Engineer: An arginine on a target loop sits among aromatic and acidic antibody side chains. The target is a BON domain-containing protein from Rhodococcus: MRGVVGVSVTVDADHVEDIDVVGVALAEEGMRIDAVHRTIGIISGSVPASRLAALEAVPGVLAVELEQNVDIRRSGPEPW

The starting antibody Fv, numbered sequentially along each chain, is: VH: QVQLVQSGAEVKKPGSSVKVSCKASGYTSTYNEINWVRQAPGQGLEWMGWIDLNNGEIYYNPKFKGRVTITADKSTSTAYMELSSLRSEDTAVYYCARLDIYQGMSYWGQGTTVTVSS VL: DIVMTQSPDSLAVSLGERATINCRSSQSLLSSLGIDLLEWYQQKPGQPPKLLIYKASSRFSGVPDRFSGSGSGTDFTLTISSLQAEDVAVYYCFHHSYSQNTFGGGTKVEIK

The two are predicted to dock like this:
Amino acid sequence: MRGVVGVSVTVDADHVEDIDVVGVALAEEGMRIDAVHRTIGIISGSVPASRLAALEAVPGVLAVELEQNVDIRRSGPEPW
Amino acid sequence: QVQLVQSGAEVKKPGSSVKVSCKASGYTSTYNEINWVRQAPGQGLEWMGWIDLNNGEIYYNPKFKGRVTITADKSTSTAYMELSSLRSEDTAVYYCARLDIYQGMSYWGQGTTVTVSS
Amino acid sequence: DIVMTQSPDSLAVSLGERATINCRSSQSLLSSLGIDLLEWYQQKPGQPPKLLIYKASSRFSGVPDRFSGSGSGTDFTLTISSLQAEDVAVYYCFHHSYSQNTFGGGTKVEIK
């Protein structure tokens, strides 16, 4: 909660076919993954801000961007 | 904690359709890929398809192409699998399972028995 | 299509002895990041499957350390180092990708 930020990760062209594996590697670095946008090569979710540099180091990551206007808190009890 | 609760057992005639529901309950904010898996009596597990609940992408096992329709209603946290043109060999237990991209299918529904008989 | 072939179909092992189950994929599962999306599931009669191993060799939370996974690419192994009575089950390997998910045929493990 404290220091958790929404992020959008762009996967480089050489790794788009392995996007699910890039997602696994991001999760290992502490990212909570909310969506894998396979056709445009983007993985979105949240991560402690202290871990942003670690995400950028994952093979296949082209860019890590903070999500503007992202509501990283859920309103109400939604299991999804 | 996340639970997947499926609809009850069904008895169907050949040529009809069945629609099985899978309702998620509990609190979570993790990635959500609902997979449908079936198991005929005395047989192994057979993957039928999945739906990504965040972006609506759907993938089907080609074996079932044309007969399986997977849908979801995010407002009720419920996924559905409909199998049409039922045959006796479609008699099976049907499971939903939530696949975590990092760890795989760690949450499974209790199963729904579908019996197809004339 | 990726086909997952398990061997043997059934296996009888004495209590406390090692059980070894093999899974072979028709195509290499090795990714550009060196990660295999290969899992092992245990299923007891009348129950849904339970996850044991993910990423070929990572043990899921709560799984006893007598279960281990190994292998890469096309050949994968689940090992139960010292079979216990509660390990009698059918074991399945499973591969997942964004467009294709596939189970192996299963291996039934019994006490000899």

Analyst: That is target R38, which meets heavy-chain Y31, E33, W50, D52 and E57. The light chain covers the helix around target V21. However plausible, all structures and binding effects here are predictions, not measurements.

Engineer: Does heavy-chain S29V with light-chain Y98L preserve, improve or reduce binding?

Analyst: Preserved, in the prediction. In CDR-H1, V29 loses serine's hydrogen bond to target R32. In CDR-L3, L98 still rests against target R38 but loses the backbone hydrogen bond to D20. Both bonds seem dispensable.

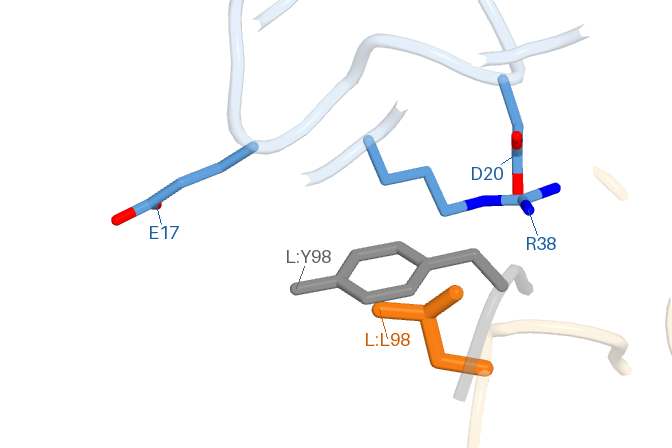
Light-chain Y98L near target E17, D20 and R38, with old side chains gray, new ones orange and target residues blue. These views use one predicted model apiece and draw its polar contacts as dashes; the text goes by what most predictions agree on, which may be fewer bonds.

Engineer: Does heavy-chain S29T/Y59V bind more tightly than the parent, our best design so far?

Analyst: No, predicted binding is weaker. S29 bonded to target R32, and Y59 in CDR-H2 only grazed R38. The variant has no reliable pose, so the cause is unclear.

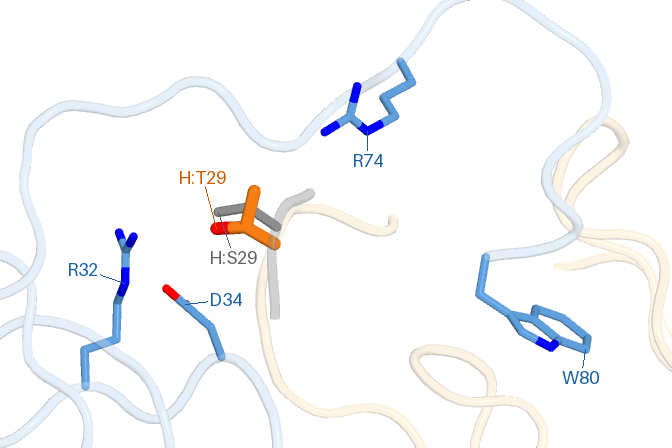
Heavy-chain S29T near target R32 and D34.

Engineer: Does heavy-chain S29G give the target a stronger partner?

Analyst: No, a computationally equivalent one. Glycine gives up the hydrogen bond and merely brushes target R32 and D34, suggesting this side chain contributes little.

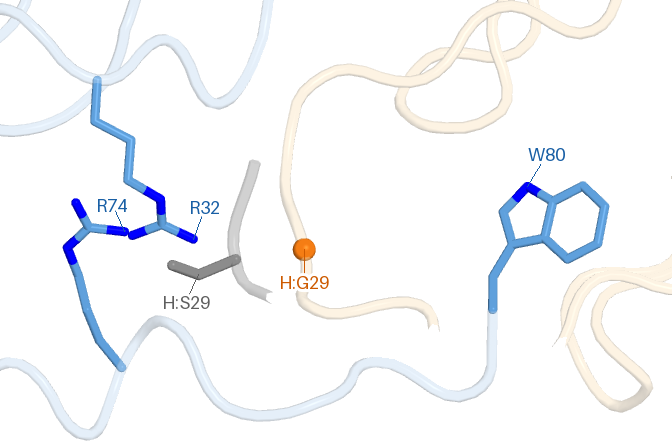
Heavy-chain S29G near target R32.

Engineer: What is the predicted effect of heavy-chain S29Y?

Analyst: Neutral. The ring lies against target R32 in place of the hydrogen bond, and heavy-chain K74 reaches target W80, without evident benefit. The starting design remains the parent.

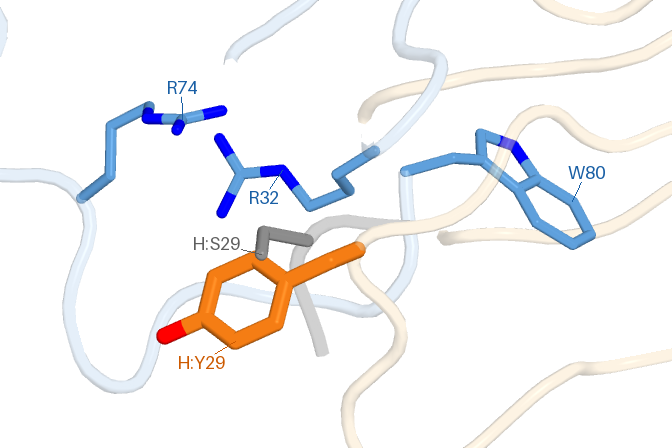
Heavy-chain S29Y near target R32 and W80.

Engineer: How does binding fare with light-chain S97T/Y98K?

Analyst: It is predicted to improve, making this the parent. T97 loses a faint touch on target D20. K98 trades tyrosine's D20 and R38 contacts for a salt bridge with target E17, while light-chain S99 gains a hydrogen bond to R38. A positive charge plausibly suits this acidic stretch, though neither mutation is tested alone.

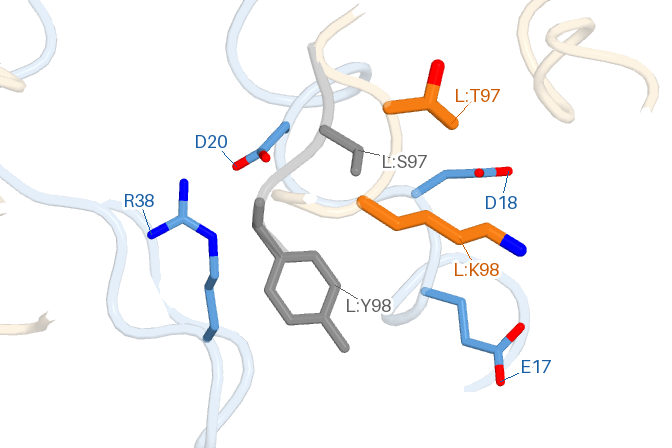
Light-chain S97T/Y98K near target E17, D20 and R38.

Engineer: Does light-chain S32Y bind more tightly?

Analyst: Yes, as modelled, and it carries forward. This CDR-L1 serine hydrogen-bonded to target D18. Tyrosine instead packs against target H15, D18, V22 and P59 and bonds to the P59 backbone. Light-chain L33 loses target V22, but light-chain S99 gains a bond to target D20, and heavy-chain E57 settles against R38. The ring probably covers partly nonpolar surface that serine cannot reach.

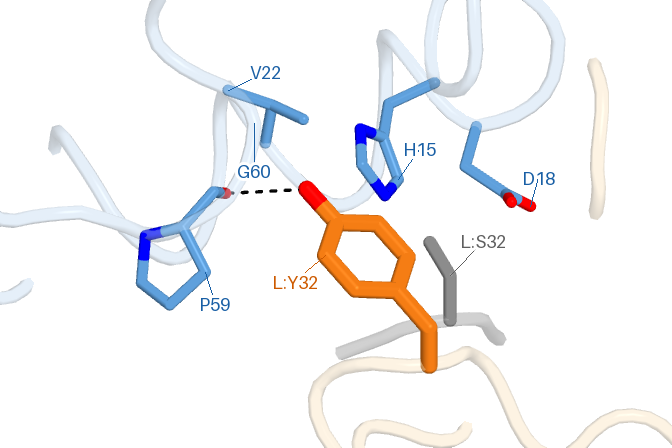
Light-chain S32Y among target H15, D18, V22 and P59.

Engineer: Does heavy-chain Y31F/I101A with light-chain Y32T make a stronger partner?

Analyst: No, a far weaker one is predicted, with no dependable pose. Y31 lay along target I33 to V36 and hydrogen-bonded to R38, while I101 in CDR-H3 touched D20 and I33. Removing Y31's hydroxyl, I101's bulk and Y32's ring together leaves the blame unassigned.

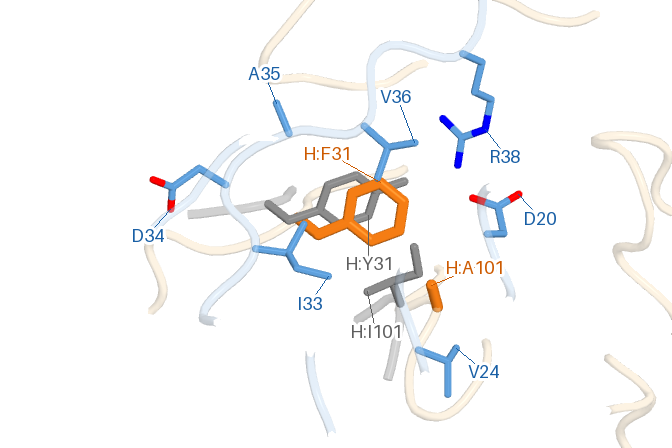
Heavy-chain Y31F/I101A near target D20, I33, V36 and R38.

Engineer: What is the effect of heavy-chain T28I/D52Q?

Analyst: Positive, by prediction, so we have a new parent. Neither T28 nor I28 holds the target steadily. D52, by now only skimming target V36, becomes a glutamine that hydrogen-bonds to its backbone. Heavy-chain N55 gains target H37 and heavy-chain Y27 gains P77, while heavy-chain Y31 loses D34. A longer amide able to donate a hydrogen bond may suit this strand, but the pair shares credit.

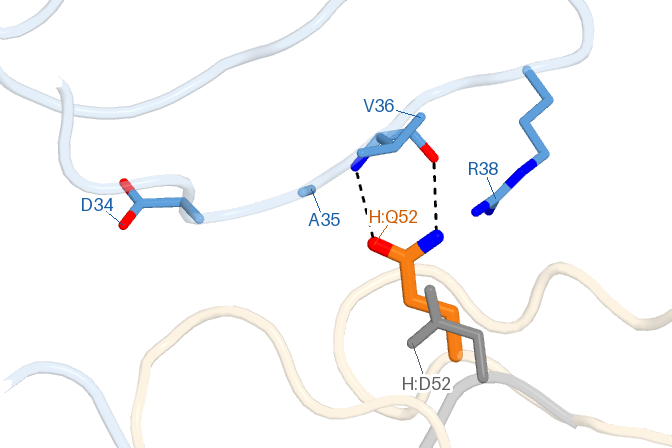
Heavy-chain D52Q beside target V36 and R38.

Engineer: Is binding preserved, improved or reduced by heavy-chain L53P/Y102F with light-chain Y32D?

Analyst: Greatly reduced, the prediction says, and no trustworthy pose emerges. L53 had no stable contact, Y102 lay on target V24 and E28, and Y32 covered the P59 patch. Aspartate there removes the ring and may repel target D18, though any of the three could contribute.

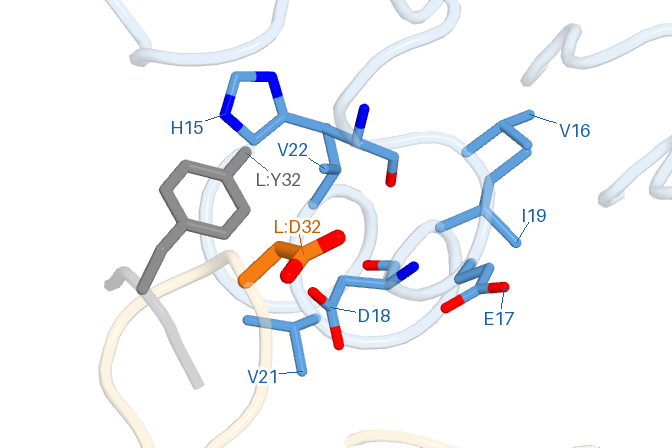
Light-chain Y32D, overlaid on the parent's pose, near target H15, D18 and V22.

Engineer: Does heavy-chain E33T/L53P/Y102F bind more tightly?

Analyst: No, modelled binding is much weaker. T33 loses glutamate's salt bridge to target R38. P53 reaches target W80, and F102 keeps V24 but exchanges E28 for A27 and I33. The pose shifts, breaking hydrogen bonds from heavy-chain Y31 to target I33 and R38, and from heavy-chain Q52 to V36. New contacts at W80 and D34 apparently cannot compensate.

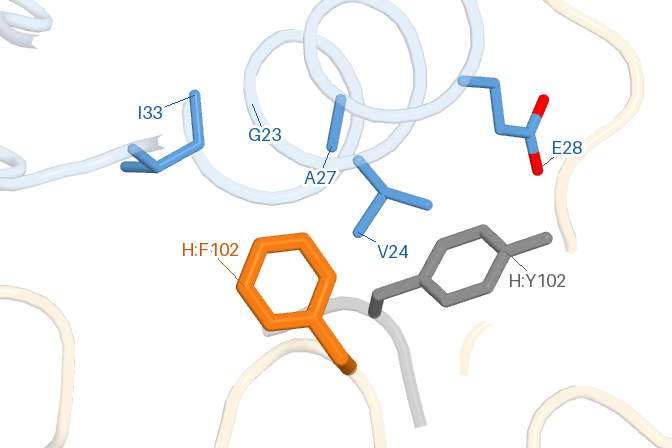
Heavy-chain Y102F near target V24, A27, E28 and I33.

Engineer: Does heavy-chain L53P/Q103T with light-chain H96R offer a stronger partner?

Analyst: Yes, a stronger one is predicted, and it becomes the parent. Unlike leucine, P53 packs against target W80, as now do heavy-chain A24 and I34. Heavy-chain I28 meets target P79, while heavy-chain I101 leaves D20. T103 and R96 have no lasting contacts, and their predecessors had little or none. Nonpolar burial of the tryptophan may explain the gain, although proline is not tested alone.

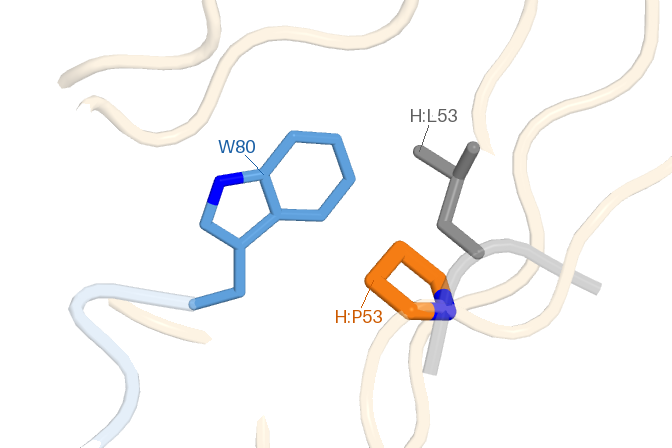
Heavy-chain L53P beside target W80.

Engineer: What is the effect of heavy-chain Y102F with light-chain Y32D?

Analyst: Strongly negative, as computed. The antibody adopts another pose. F102 leaves target V24, A27 and E28 for the patch Y32 held, around H15, V22 and P59, while D32 loses contact. That patch seems to attract an aromatic ring.

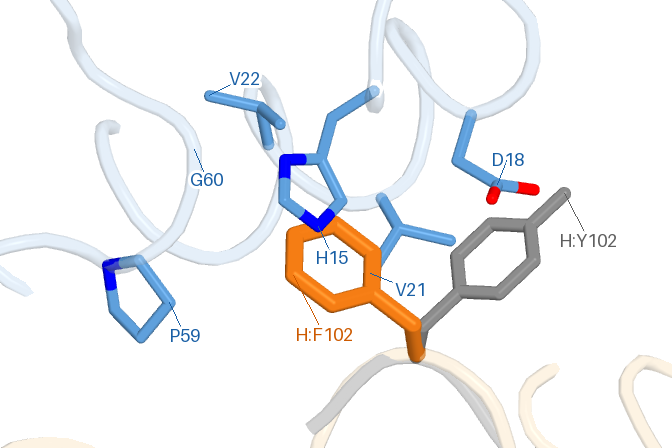
Heavy-chain Y102F near target H15, V22 and P59, with the parent overlaid on the variant's pose.

Engineer: What happens to binding with heavy-chain E33Q/Q52L?

Analyst: It is predicted to fall sharply, leaving no credible pose. E33 was only grazing target R38, though its charge may still matter. Leucine's side chain cannot replace Q52's hydrogen bond to the target V36 backbone. Either loss could be responsible.

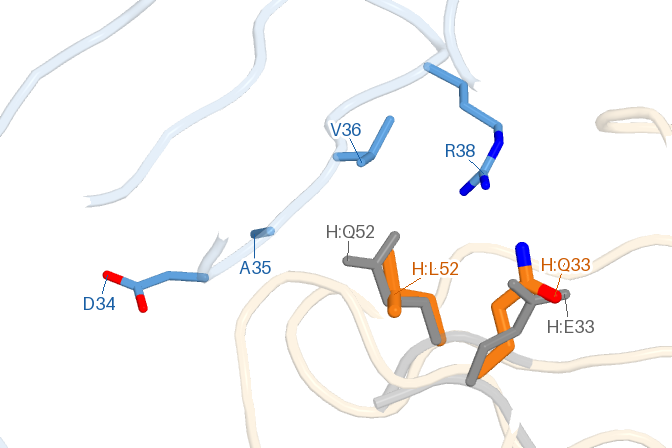
Heavy-chain E33Q/Q52L, overlaid on the parent's pose, near target V36 and R38.

Engineer: Does heavy-chain S29R/Y102F with light-chain Y32D bind more tightly?

Analyst: No, expected binding is far weaker. Neither S29 nor R29 keeps a contact here. The pose changes again, with F102 moving from target V24 to the P59 patch and D32 disengaged. Arginine offers no rescue.

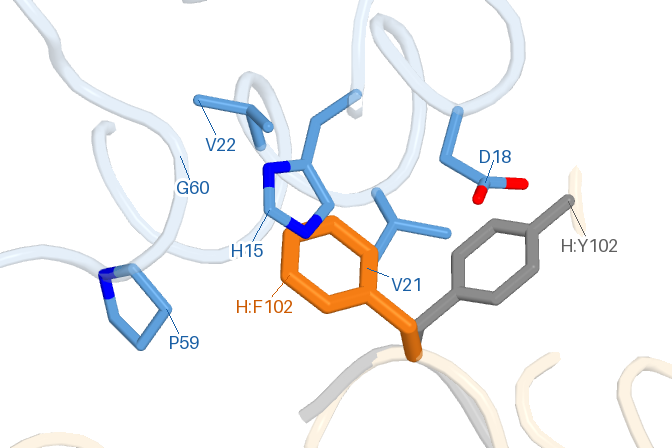
Heavy-chain Y102F near target H15, V22 and P59, with the parent overlaid on the variant's pose.

Engineer: Is heavy-chain E33T with light-chain Y32D a stronger partner?

Analyst: No, a much weaker one in the model. T33 loses the slight touch on target R38, D32 loses the P59 patch, and the pose changes. This happens with heavy-chain Y102 intact, strengthening suspicion of Y32D without isolating it.

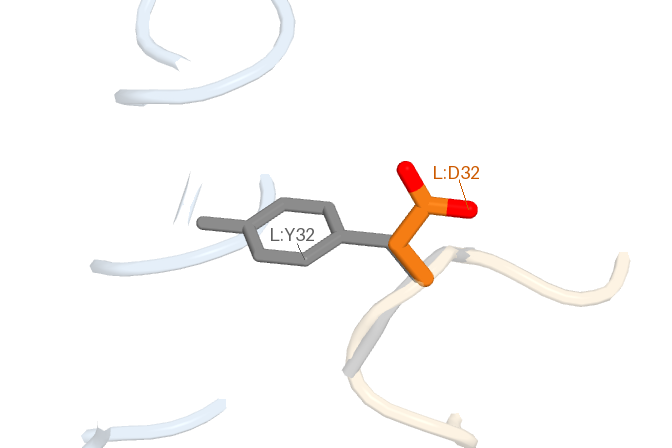
Light-chain Y32D, with the parent overlaid on the variant's pose and no target residue close enough to draw.

Engineer: And the effect of heavy-chain I101V with light-chain S31D?

Analyst: Strongly negative, by prediction, with no convincing pose. I101 sat against target G23, and S31 against V21. Valine may fall short, or aspartate may be unwelcome on a nonpolar spot near target D18 and D20.

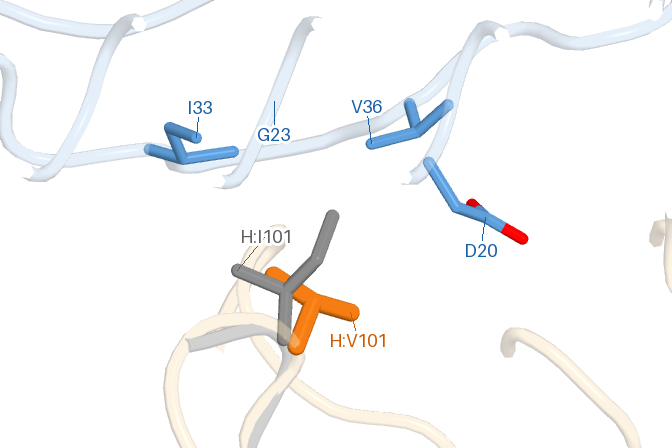
Heavy-chain I101V, overlaid on the parent's pose, near target D20 and G23.

Engineer: Which design is best overall?

Analyst: The one with heavy-chain T28I/D52Q/L53P/Q103T and light-chain S32Y/H96R/S97T/Y98K. It has a confidently modelled interface and is predicted to bind far better than the start: VH: QVQLVQSGAEVKKPGSSVKVSCKASGYISTYNEINWVRQAPGQGLEWMGWIQPNNGEIYYNPKFKGRVTITADKSTSTAYMELSSLRSEDTAVYYCARLDIYTGMSYWGQGTTVTVSS VL: DIVMTQSPDSLAVSLGERATINCRSSQSLLSYLGIDLLEWYQQKPGQPPKLLIYKASSRFSGVPDRFSGSGSGTDFTLTISSLQAEDVAVYYCFHRTKSQNTFGGGTKVEIK

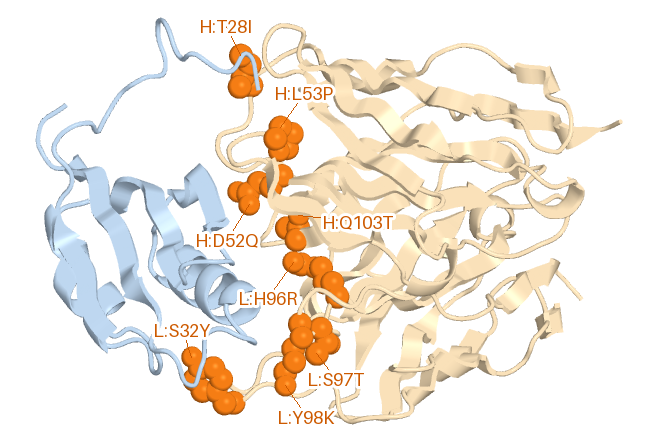
The final complex, with the target pale blue, the binder pale orange and mutated side chains as orange spheres.

Engineer: What does this target want from a binder?

Analyst: The predictions favor tyrosine at light-chain 32 over the target's P59 patch, the only gain traced to a single mutation. They also favor nonpolar light-chain L33, I35 and L37 around target V21, and light-chain lysines 98 and 55 opposite target E17 and E28.

The favored design uses heavy-chain Y31, W50 and acidic E57 around target R38, with heavy-chain amides at 52, 54 and 55 bonding to the strand's backbone. Heavy-chain I101 and Y102 cover the helix, and nonpolar heavy-chain residues, including P53, surround target W80. Heavy-chain 29 tolerates several side chains.

The predictions discourage aspartate at light-chain 31 or 32, and removing heavy-chain E33's charge, Q52's amide, I101's bulk or the hydroxyls of Y31 and Y102. Each of those warnings rests on combined mutations, so individual blame remains uncertain.